Mutating a nanobody against a thioredoxin family protein

The target is a thioredoxin family protein from Bacteroidota, possibly one domain of a longer chain: MAVSNVNDSEFNKALKTHDDVIVKYYADWCGACRLYAPIFKRLSEDKRFKKVKFLEVNIDHCPRAKGKVKIDFIPFVATFKNGELLDAMPTTQQTKTVIMLEELVRYDALIEHNYR
The binder is a nanobody, a single antibody domain of 125 residues, and it starts as: QVQLVESGGGSVQAGGSLRLSCAASGYIDSILAVGWFRQAPGKEREGVAALIIKHGITYYADSVKGRFTVSLDNAKNTVYLQMNSLKPEDTALYYCAAKLSSSGDAELPKYYDYWGQGTQVTVSA

Modelled complex:
Amino acid sequence: MAVSNVNDSEFNKALKTHDDVIVKYYADWCGACRLYAPIFKRLSEDKRFKKVKFLEVNIDHCPRAKGKVKIDFIPFVATFKNGELLDAMPTTQQTKTVIMLEELVRYDALIEHNYR
Amino acid sequence: QVQLVESGGGSVQAGGSLRLSCAASGYIDSILAVGWFRQAPGKEREGVAALIIKHGITYYADSVKGRFTVSLDNAKNTVYLQMNSLKPEDTALYYCAAKLSSSGDAELPKYYDYWGQGTQVTVSA
Repeated sequence: MAVSNVNDSEFNKALKTHDDVIVKYYADWCGACRLYAPIFKRLSEDKRFKKVKFLEVNIDHCPRAKGKVKIDFIPFVATFKNGELLDAMPTTQQTKTVIMLEELVRYDALIEHNYR
Repeated sequence: QVQLVESGGGSVQAGGSLRLSCAASGYIDSILAVGWFRQAPGKEREGVAALIIKHGITYYADSVKGRFTVSLDNAKNTVYLQMNSLKPEDTALYYCAAKLSSSGDAELPKYYDYWGQGTQVTVSA
């Protein structure tokens, strides 16, 4: 299973043990979240993002994980590089999510190249 | 139970400017975002700009970035769309819309609950 449903403890552990993490924040009452879920799942199975840990967090049950970001609308997506927030936005769109994932996987390569 | 009234549309030459207004009334305290949308003949309604009220965050379509600016006047309960450097492809019926739900994004029309009747913008070459 490519997408991990996590509580606050598992969320914190995932940030400590994985370099590249993407998180979908959702709630059970959220209809747009149900439509977005298969998009997020499909991306978790994409070979381009094989190194990325895909998490989903229920905002009604995970106050600490929710507190890492400022959420106005859900589904809300955030990326973490080496435990630090890299990018965050509300989105229901595959194209926006792909841009975030591409930035996440290329971050170290871009920084290393620019500072060599 | 939210009413939105657009104004400020009209005809302008390419390179010109217009400012659209969206006056909101009714249960306006429940509004989470105001979006500007446009629809040209034969095309689908598309997002132009949005303002997320709580944090003041703005979003723009790539085609209008750097030319259009959305802003809010809280005292007048009015959202503005300043449109500079207008092009013929900006010709459309412009709508403002209010989003009252935290479900969905601020870019797609289907996530907006209340709509104005629209104001026409025509940009001639």

Residues of both chains are numbered sequentially along the sequences shown. Thioredoxins are known for a redox-active pair of cysteines, here C30 and C33 of the target, and the nanobody sits beside that motif. The site brings together the loop K70 to I74, the start of the helix at G31 and A32, the stretch P90 to Q93, and K96 on a neighboring helix. F73 is its greasy center, while D72 and K96 supply opposite charges.

In the starting design, CDR1 residues L32 and A33 rest on the target's F73. In CDR2, I52 covers D72 and F73, and H55 hydrogen-bonds to D72. CDR3 does most of the work, running from K99 to Y111 across F73, I74, A32, T92, Q93 and K96. Everything below, structures and verdicts alike, comes from computed predictions of the interface, not from measured affinities.

The first mutant carries S103D. S103 sits in the middle of CDR3, where its side chain hydrogen-bonds to the backbone of the target's A32. For binding to the target, S103D is predicted to be strongly harmful. The model no longer places the residue with any confidence, so there are no new contacts to read. The mutation adds both size and negative charge, and the prediction doesn't show which of them matters in this setting.

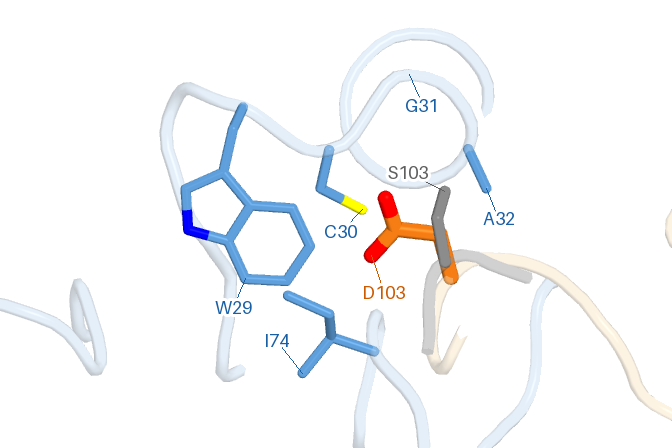
Close-up of S103D laid onto the parent sequence's pose, with the old side chain gray, the new one orange, and target residues W29, C30, G31, A32 and I74 blue. Each close-up shows one of several predicted models, with close polar atoms joined by dashes; the description keeps to bonds found in a majority of the models.

The next mutant changes the residues on either side, S102D and G104S. In the parent sequence both pair with the target's I74 through backbone-to-backbone hydrogen bonds, and S102 also touches F73. What S102D and G104S do together, basically, is reduce predicted binding by a large amount. Neither residue keeps a dependable position. A charged side chain beside greasy F73 is a plausible problem, but the two mutations are not separated here.

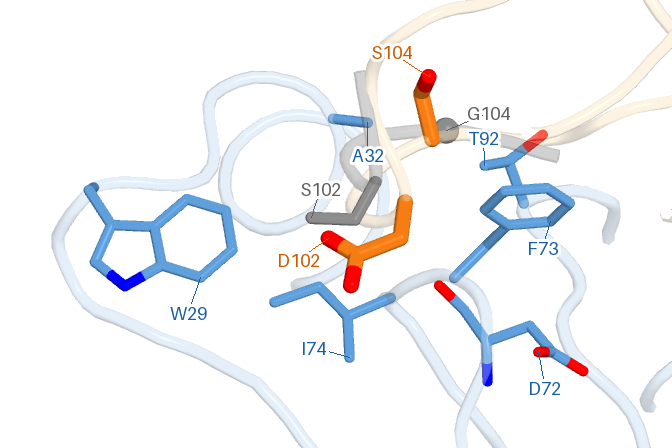
Close-up of S102D and G104S laid onto the parent sequence's pose, with target residues W29, A32, D72, F73, I74 and T92.

D29S is a single mutation in CDR1. D29 has no lasting contact with the target. Scoring D29S suggests essentially unchanged binding to the target. S29 makes no lasting contact either, which fits a position that lies outside the interface.

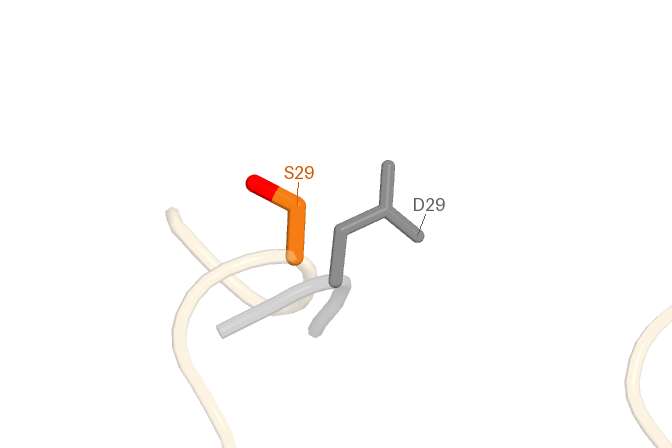
Close-up of D29S, where no target residue is close enough to be drawn.

Now consider Y59G together with G104H. Y59, in CDR2, only grazes the target's P90, while G104 holds its backbone hydrogen bonds to I74. Relative to the parent sequence, the predicted affinity of this binder for the target is lowered, and by a lot. Neither new residue can be placed reliably. One mutation removes a side chain and the other adds a bulky one where there was none; the latter may crowd the backbone pairing with I74, though the pair can't be untangled.

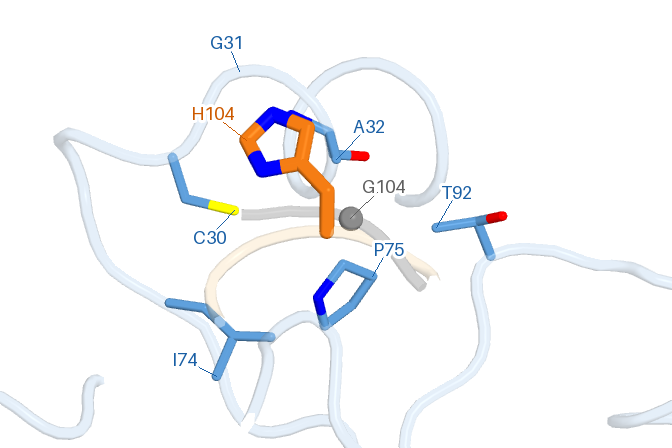
Close-up of G104H laid onto the parent sequence's pose, with target residues C30, G31, A32, I74, P75 and T92.

The following mutant combines S102A and A106P, both in CDR3. S102 touches F73 and pairs with I74 through its backbone; A106 also lies on F73. Put simply, S102A with A106P makes this binder stick to the target more tightly, according to the prediction. A102 keeps the backbone pairing and now rests on W29, while P106 covers both F73 and P90. Elsewhere, Y59 settles onto P90 and D105 gains a hydrogen bond to Q93. The likely reason is better nonpolar cover over a greasy patch, with the credit shared between the two mutations. This mutant becomes the parent sequence.

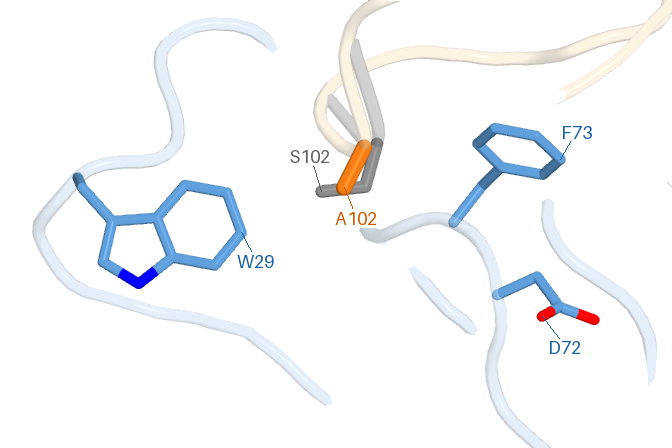
Close-up of S102A, with target residues W29, D72 and F73.

Next come A102S and S103R. In the new parent sequence, A102 touches W29 and pairs with I74, while S103 touches C30 and hydrogen-bonds through its side chain to the backbone of A32. For binding to the target, A102S with S103R is predicted to be severely harmful. No trustworthy contacts remain at either residue. Since serine at 102 was part of the starting design, the long, positively charged arginine is the likelier culprit, but that is only an inference from a paired change.

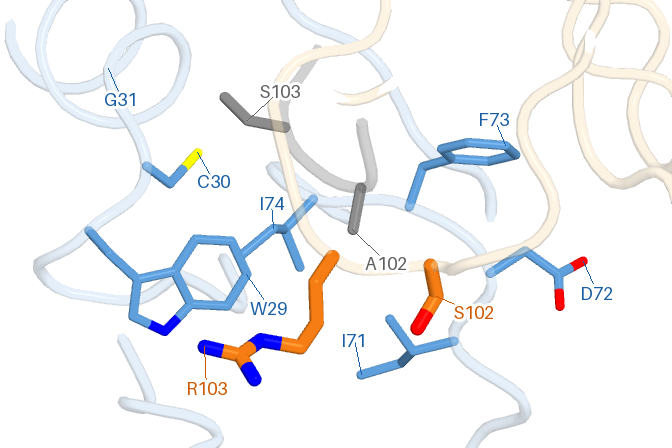
Close-up of A102S and S103R, with target residues W29, C30, G31, I71, D72, F73 and I74.

Another pair is A102F and L108Q. A102 has the contacts just described, and L108, further along CDR3, lies against Q93. What A102F and L108Q do together, basically, is leave predicted binding about as it was. F102 spreads over W29, I71, D72, F73 and I74 and keeps its backbone pairing, and Q108 hydrogen-bonds to T92 while still touching Q93. In exchange, S103 lets go of C30, and D105 loses its packing on T92 and its hydrogen bond to Q93. The large aromatic ring gains surface, but those losses may cancel the benefit.

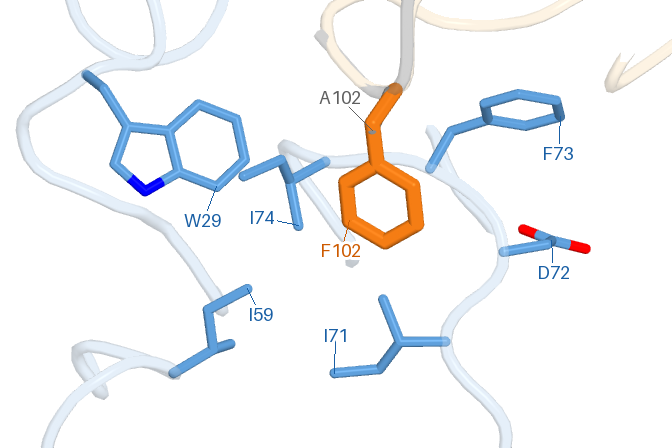
Close-up of A102F, with target residues W29, I59, I71, D72, F73 and I74.

The next mutant has Y59F and P106A. Y59 rests on P90, and P106 covers F73 and P90. Scoring Y59F with P106A suggests poorer binding to the target. F59 has no lasting contact, A106 reaches only F73, and D105 loses its hydrogen bond to Q93. With both residues off P90, reduced nonpolar cover there is a reasonable explanation, though the blame can't be divided.

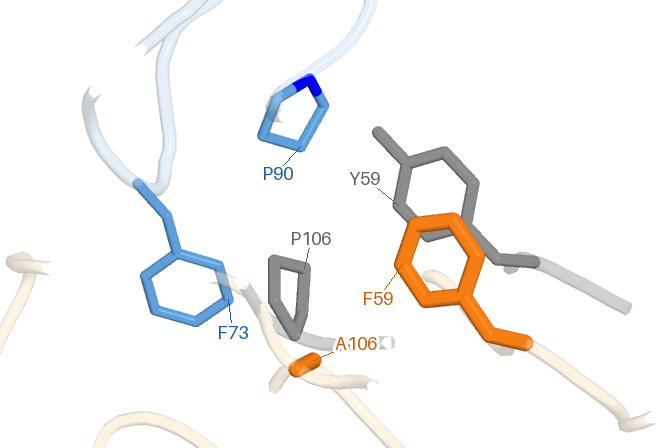
Close-up of P106A and Y59F, with target residues F73 and P90.

S103D now returns, this time on the parent sequence that carries A102 and P106. Here S103 touches C30 and hydrogen-bonds to the backbone of A32. Consider S103D in this setting. Relative to the parent sequence, the predicted affinity of this binder for the target is raised. The D103 side chain hydrogen-bonds to the backbone of both G31 and A32 and rests on W29 and C30, while L108 gives up its contact with Q93. The extra polar contact with the backbone probably helps. The same mutation was predicted to be strongly harmful in the starting design, so its value depends on its surroundings, and the contacts don't show why. The S103D mutant is the new parent sequence.

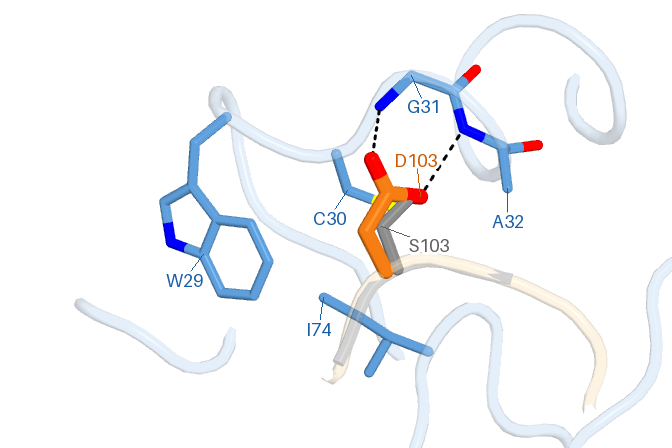
Close-up of S103D, with target residues W29, C30, G31, A32 and I74.

G104W is tested alone. G104 has no side chain to offer, and what it contributes is the backbone pairing with I74. Put simply, G104W makes this binder stick to the target far less tightly, according to the prediction. W104 has no dependable placement. The most likely reason is bulk: tryptophan is the largest side chain, put where the parent sequence has none.

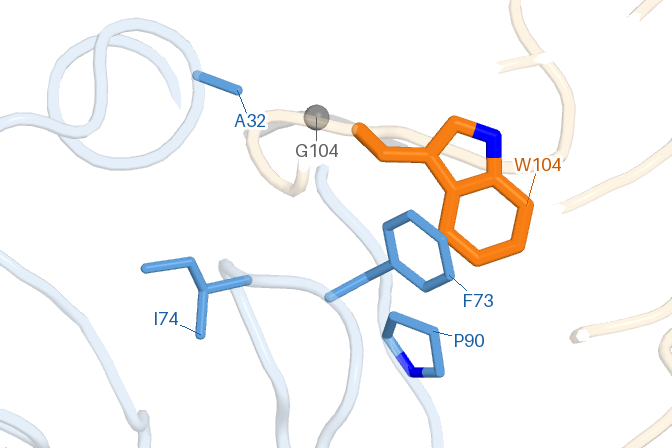
Close-up of G104W, with target residues A32, F73, I74 and P90.

Two acidic residues change in the next mutant, D105Y and E107G. D105 sits against T91 and T92 and hydrogen-bonds to the backbone of T92 and to T92 and Q93. E107 hydrogen-bonds to Q93 and forms a salt bridge with K96. For binding to the target, D105Y with E107G is predicted to be very harmful. Neither position is modeled with confidence. Removing both negative charges from a polar patch that includes the positively charged K96 is a sensible explanation, without saying which loss weighs more.

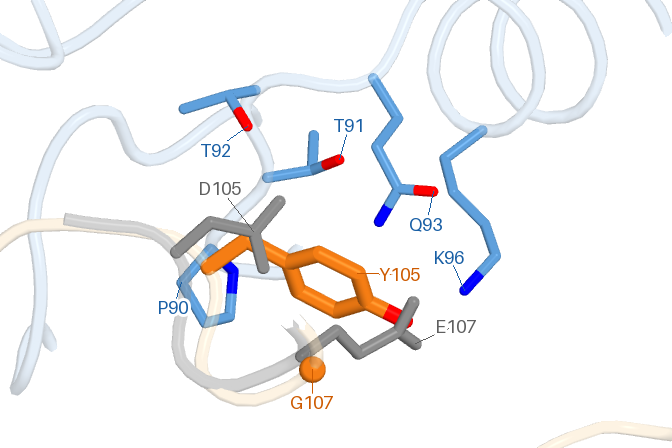
Close-up of D105Y and E107G laid onto the parent sequence's pose, with target residues P90, T91, T92, Q93 and K96.

Then come D29S, seen before, and I52S. D29 still has no lasting contact, while I52 in CDR2 lies over D72 and F73. What D29S and I52S do together, basically, is boost predicted binding. S52 hydrogen-bonds to D72 and stays in contact with it, and H55 now rests on D72 too; S29 remains uninvolved. A small polar side chain suits acidic D72 better than a greasy one. D29S alone made little difference in the starting design, so I52S is the likelier source of the gain, though it was not tested by itself. This mutant becomes the parent sequence.

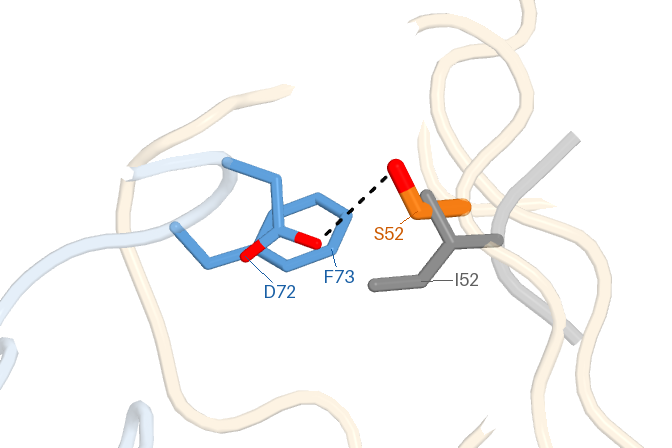
Close-up of I52S, with target residues D72 and F73.

The next pair is Y59A and G104L. By now Y59 covers both F73 and P90, and G104 still pairs with I74. Scoring Y59A with G104L suggests much poorer binding to the target. The whole binder shifts to a different pose, in which A59 lies near C30 and I74 and L104 has no lasting contact. A side chain at 104 may again be too much for the backbone pairing, but with the pose changed and two mutations present, that stays tentative.

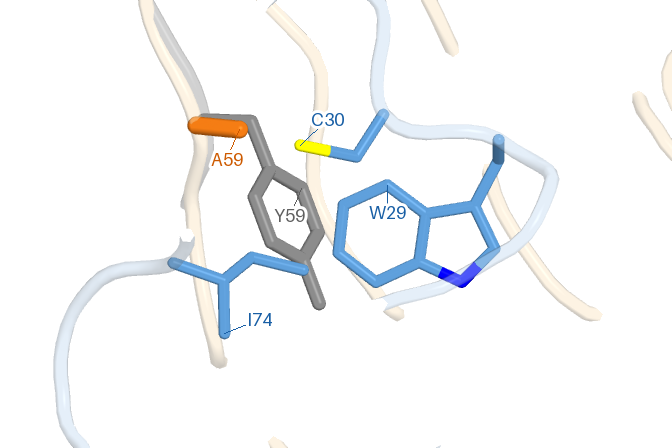
Close-up of Y59A, with the old binder laid onto the new pose and target residues W29, C30 and I74.

Y59V tests position 59 alone. The tyrosine it replaces covers F73 and P90. Consider Y59V. Relative to the parent sequence, the predicted affinity of this binder for the target is lowered. V59 has no lasting contact with the target. H55 gains a hydrogen bond from its backbone to D72, and I57 touches K70, but these don't appear to compensate. Valine is smaller and has no aromatic ring, so it likely can't cover F73 and P90 as tyrosine does.

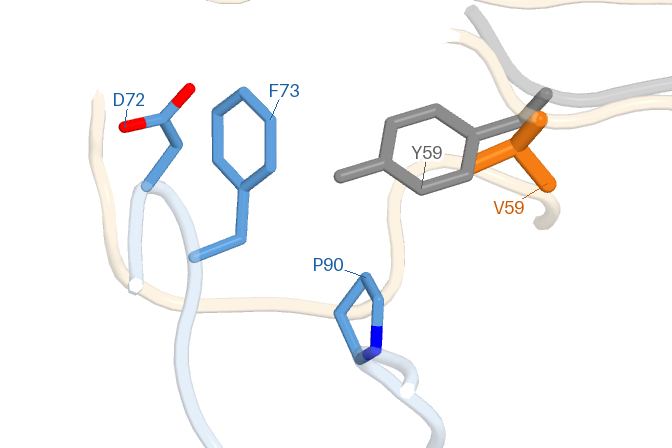
Close-up of Y59V, with target residues D72, F73 and P90.

D103V and L108F come next. D103 touches C30 and hydrogen-bonds through its side chain to the backbone of G31 and A32, while L108 has only marginal contact with T92 and Q93. Put simply, D103V with L108F makes this binder stick to the target less tightly, according to the prediction. V103 still rests on W29 and C30 but has lost the hydrogen bonds, F108 lies on Q93, and L32 comes away from F73. Valine can't replace the polar contacts of aspartate, which probably accounts for part of the drop.

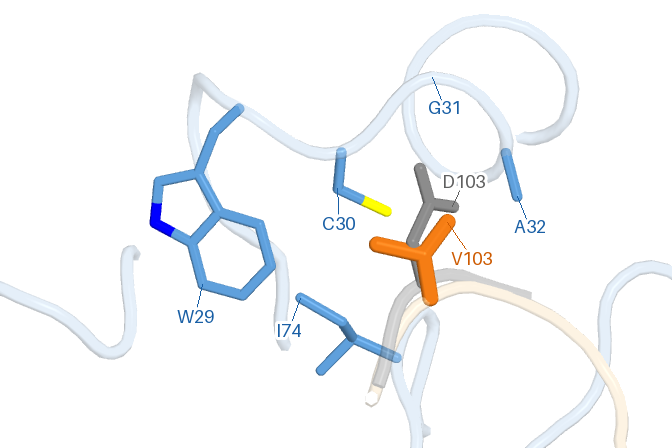
Close-up of D103V, with target residues W29, C30, G31, A32 and I74.

The next mutant has P106T and E107R. P106 covers F73 and P90; E107 hydrogen-bonds to Q93 and pairs its charge with K96. For binding to the target, P106T with E107R is predicted to be highly harmful. No reliable contacts survive at either position. Arginine would put a positive charge near the positive K96, so repulsion is a likely contributor, though P106T may share the blame.

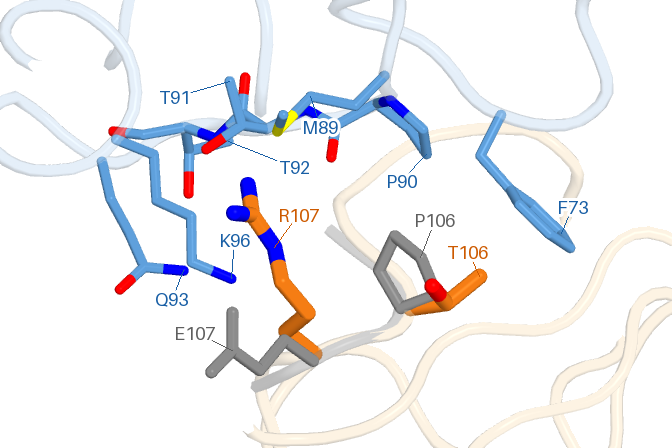
Close-up of P106T and E107R laid onto the parent sequence's pose, with target residues F73, M89, P90, T91, T92, Q93 and K96.

Y59F returns in a new pairing, with Y111F. Y59 covers F73 and P90, and Y111, at the far end of CDR3, rests on A32. What Y59F and Y111F do together, basically, is leave predicted binding much as it was. F59 keeps both contacts, F111 touches A32 and T92, and L108 regains Q93, while E107 loses its hydrogen bond there. The aromatic rings seem to matter more here than their hydroxyl groups.

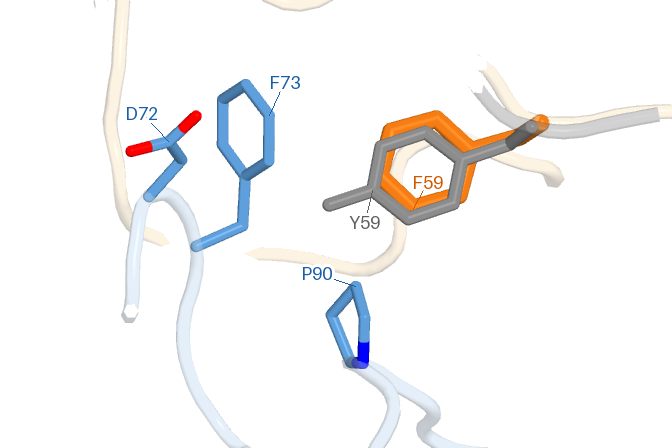
Close-up of Y59F, with target residues D72, F73 and P90.

D105Q changes a single residue. D105 touches T91 and T92 and hydrogen-bonds to the backbone of T92 and to T92 and Q93. Scoring D105Q suggests far poorer binding to the target. Q105 can't be placed with confidence. Glutamine is still polar but is longer and uncharged, so polarity alone seems not to be enough at this position.

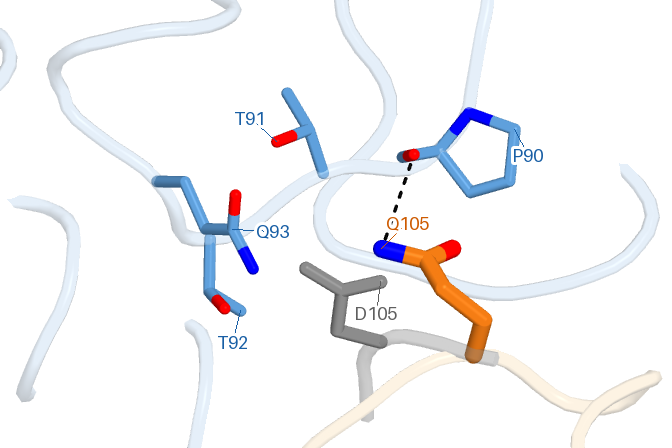
Close-up of D105Q, with target residues P90, T91, T92 and Q93.

That leaves the mutant that brought in D29S and I52S as the best design. It also carries S102A, S103D and A106P, and its predicted binding is far better than that of the starting design: QVQLVESGGGSVQAGGSLRLSCAASGYISSILAVGWFRQAPGKEREGVAALSIKHGITYYADSVKGRFTVSLDNAKNTVYLQMNSLKPEDTALYYCAAKLSADGDPELPKYYDYWGQGTQVTVSA

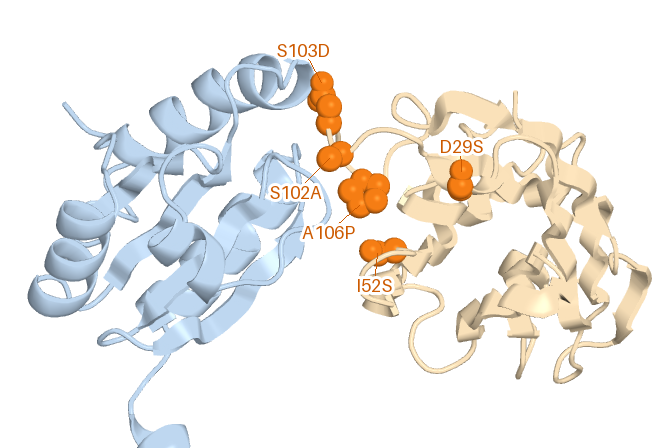
The whole complex, with the target pale blue, the binder pale orange, and the side chains that differ from the starting design shown as orange spheres.

What does this target want from a binder? The predictions favor a CDR3 that lies close along I74 and the start of the helix. Position 104 should stay glycine: serine, histidine and leucine all fared far worse in pairs, and tryptophan did so alone. Position 102 pairs with I74 through its backbone and seems to suit a small nonpolar residue such as alanine. Phenylalanine was tolerated there alongside L108Q, and aspartate is best avoided, though it was tested only with G104S.

At 103, aspartate can reach the backbone of G31 and A32, but only the setting with A102 and P106 favored it. Valine and arginine did worse there, each in a pair. Position 105 calls for aspartate, since even glutamine was predicted to cost a great deal. Position 107 should probably keep its negative charge opposite K96, although glycine and arginine were both tried only in pairs.

Around F73 and P90, the predictions favor proline at 106 and an aromatic residue at 59. Tyrosine is the safer choice at 59, because phenylalanine held even in one pair and accompanied a loss in another, while valine alone was worse. Facing D72, a small polar residue such as serine at 52 looks better than a greasy one, with slight doubt because D29S came with it. Position 29 itself appears free to vary. Above all, avoid bulk at 104 and the loss of acidic side chains at 105 and 107, and retest a mutation when its neighbors change.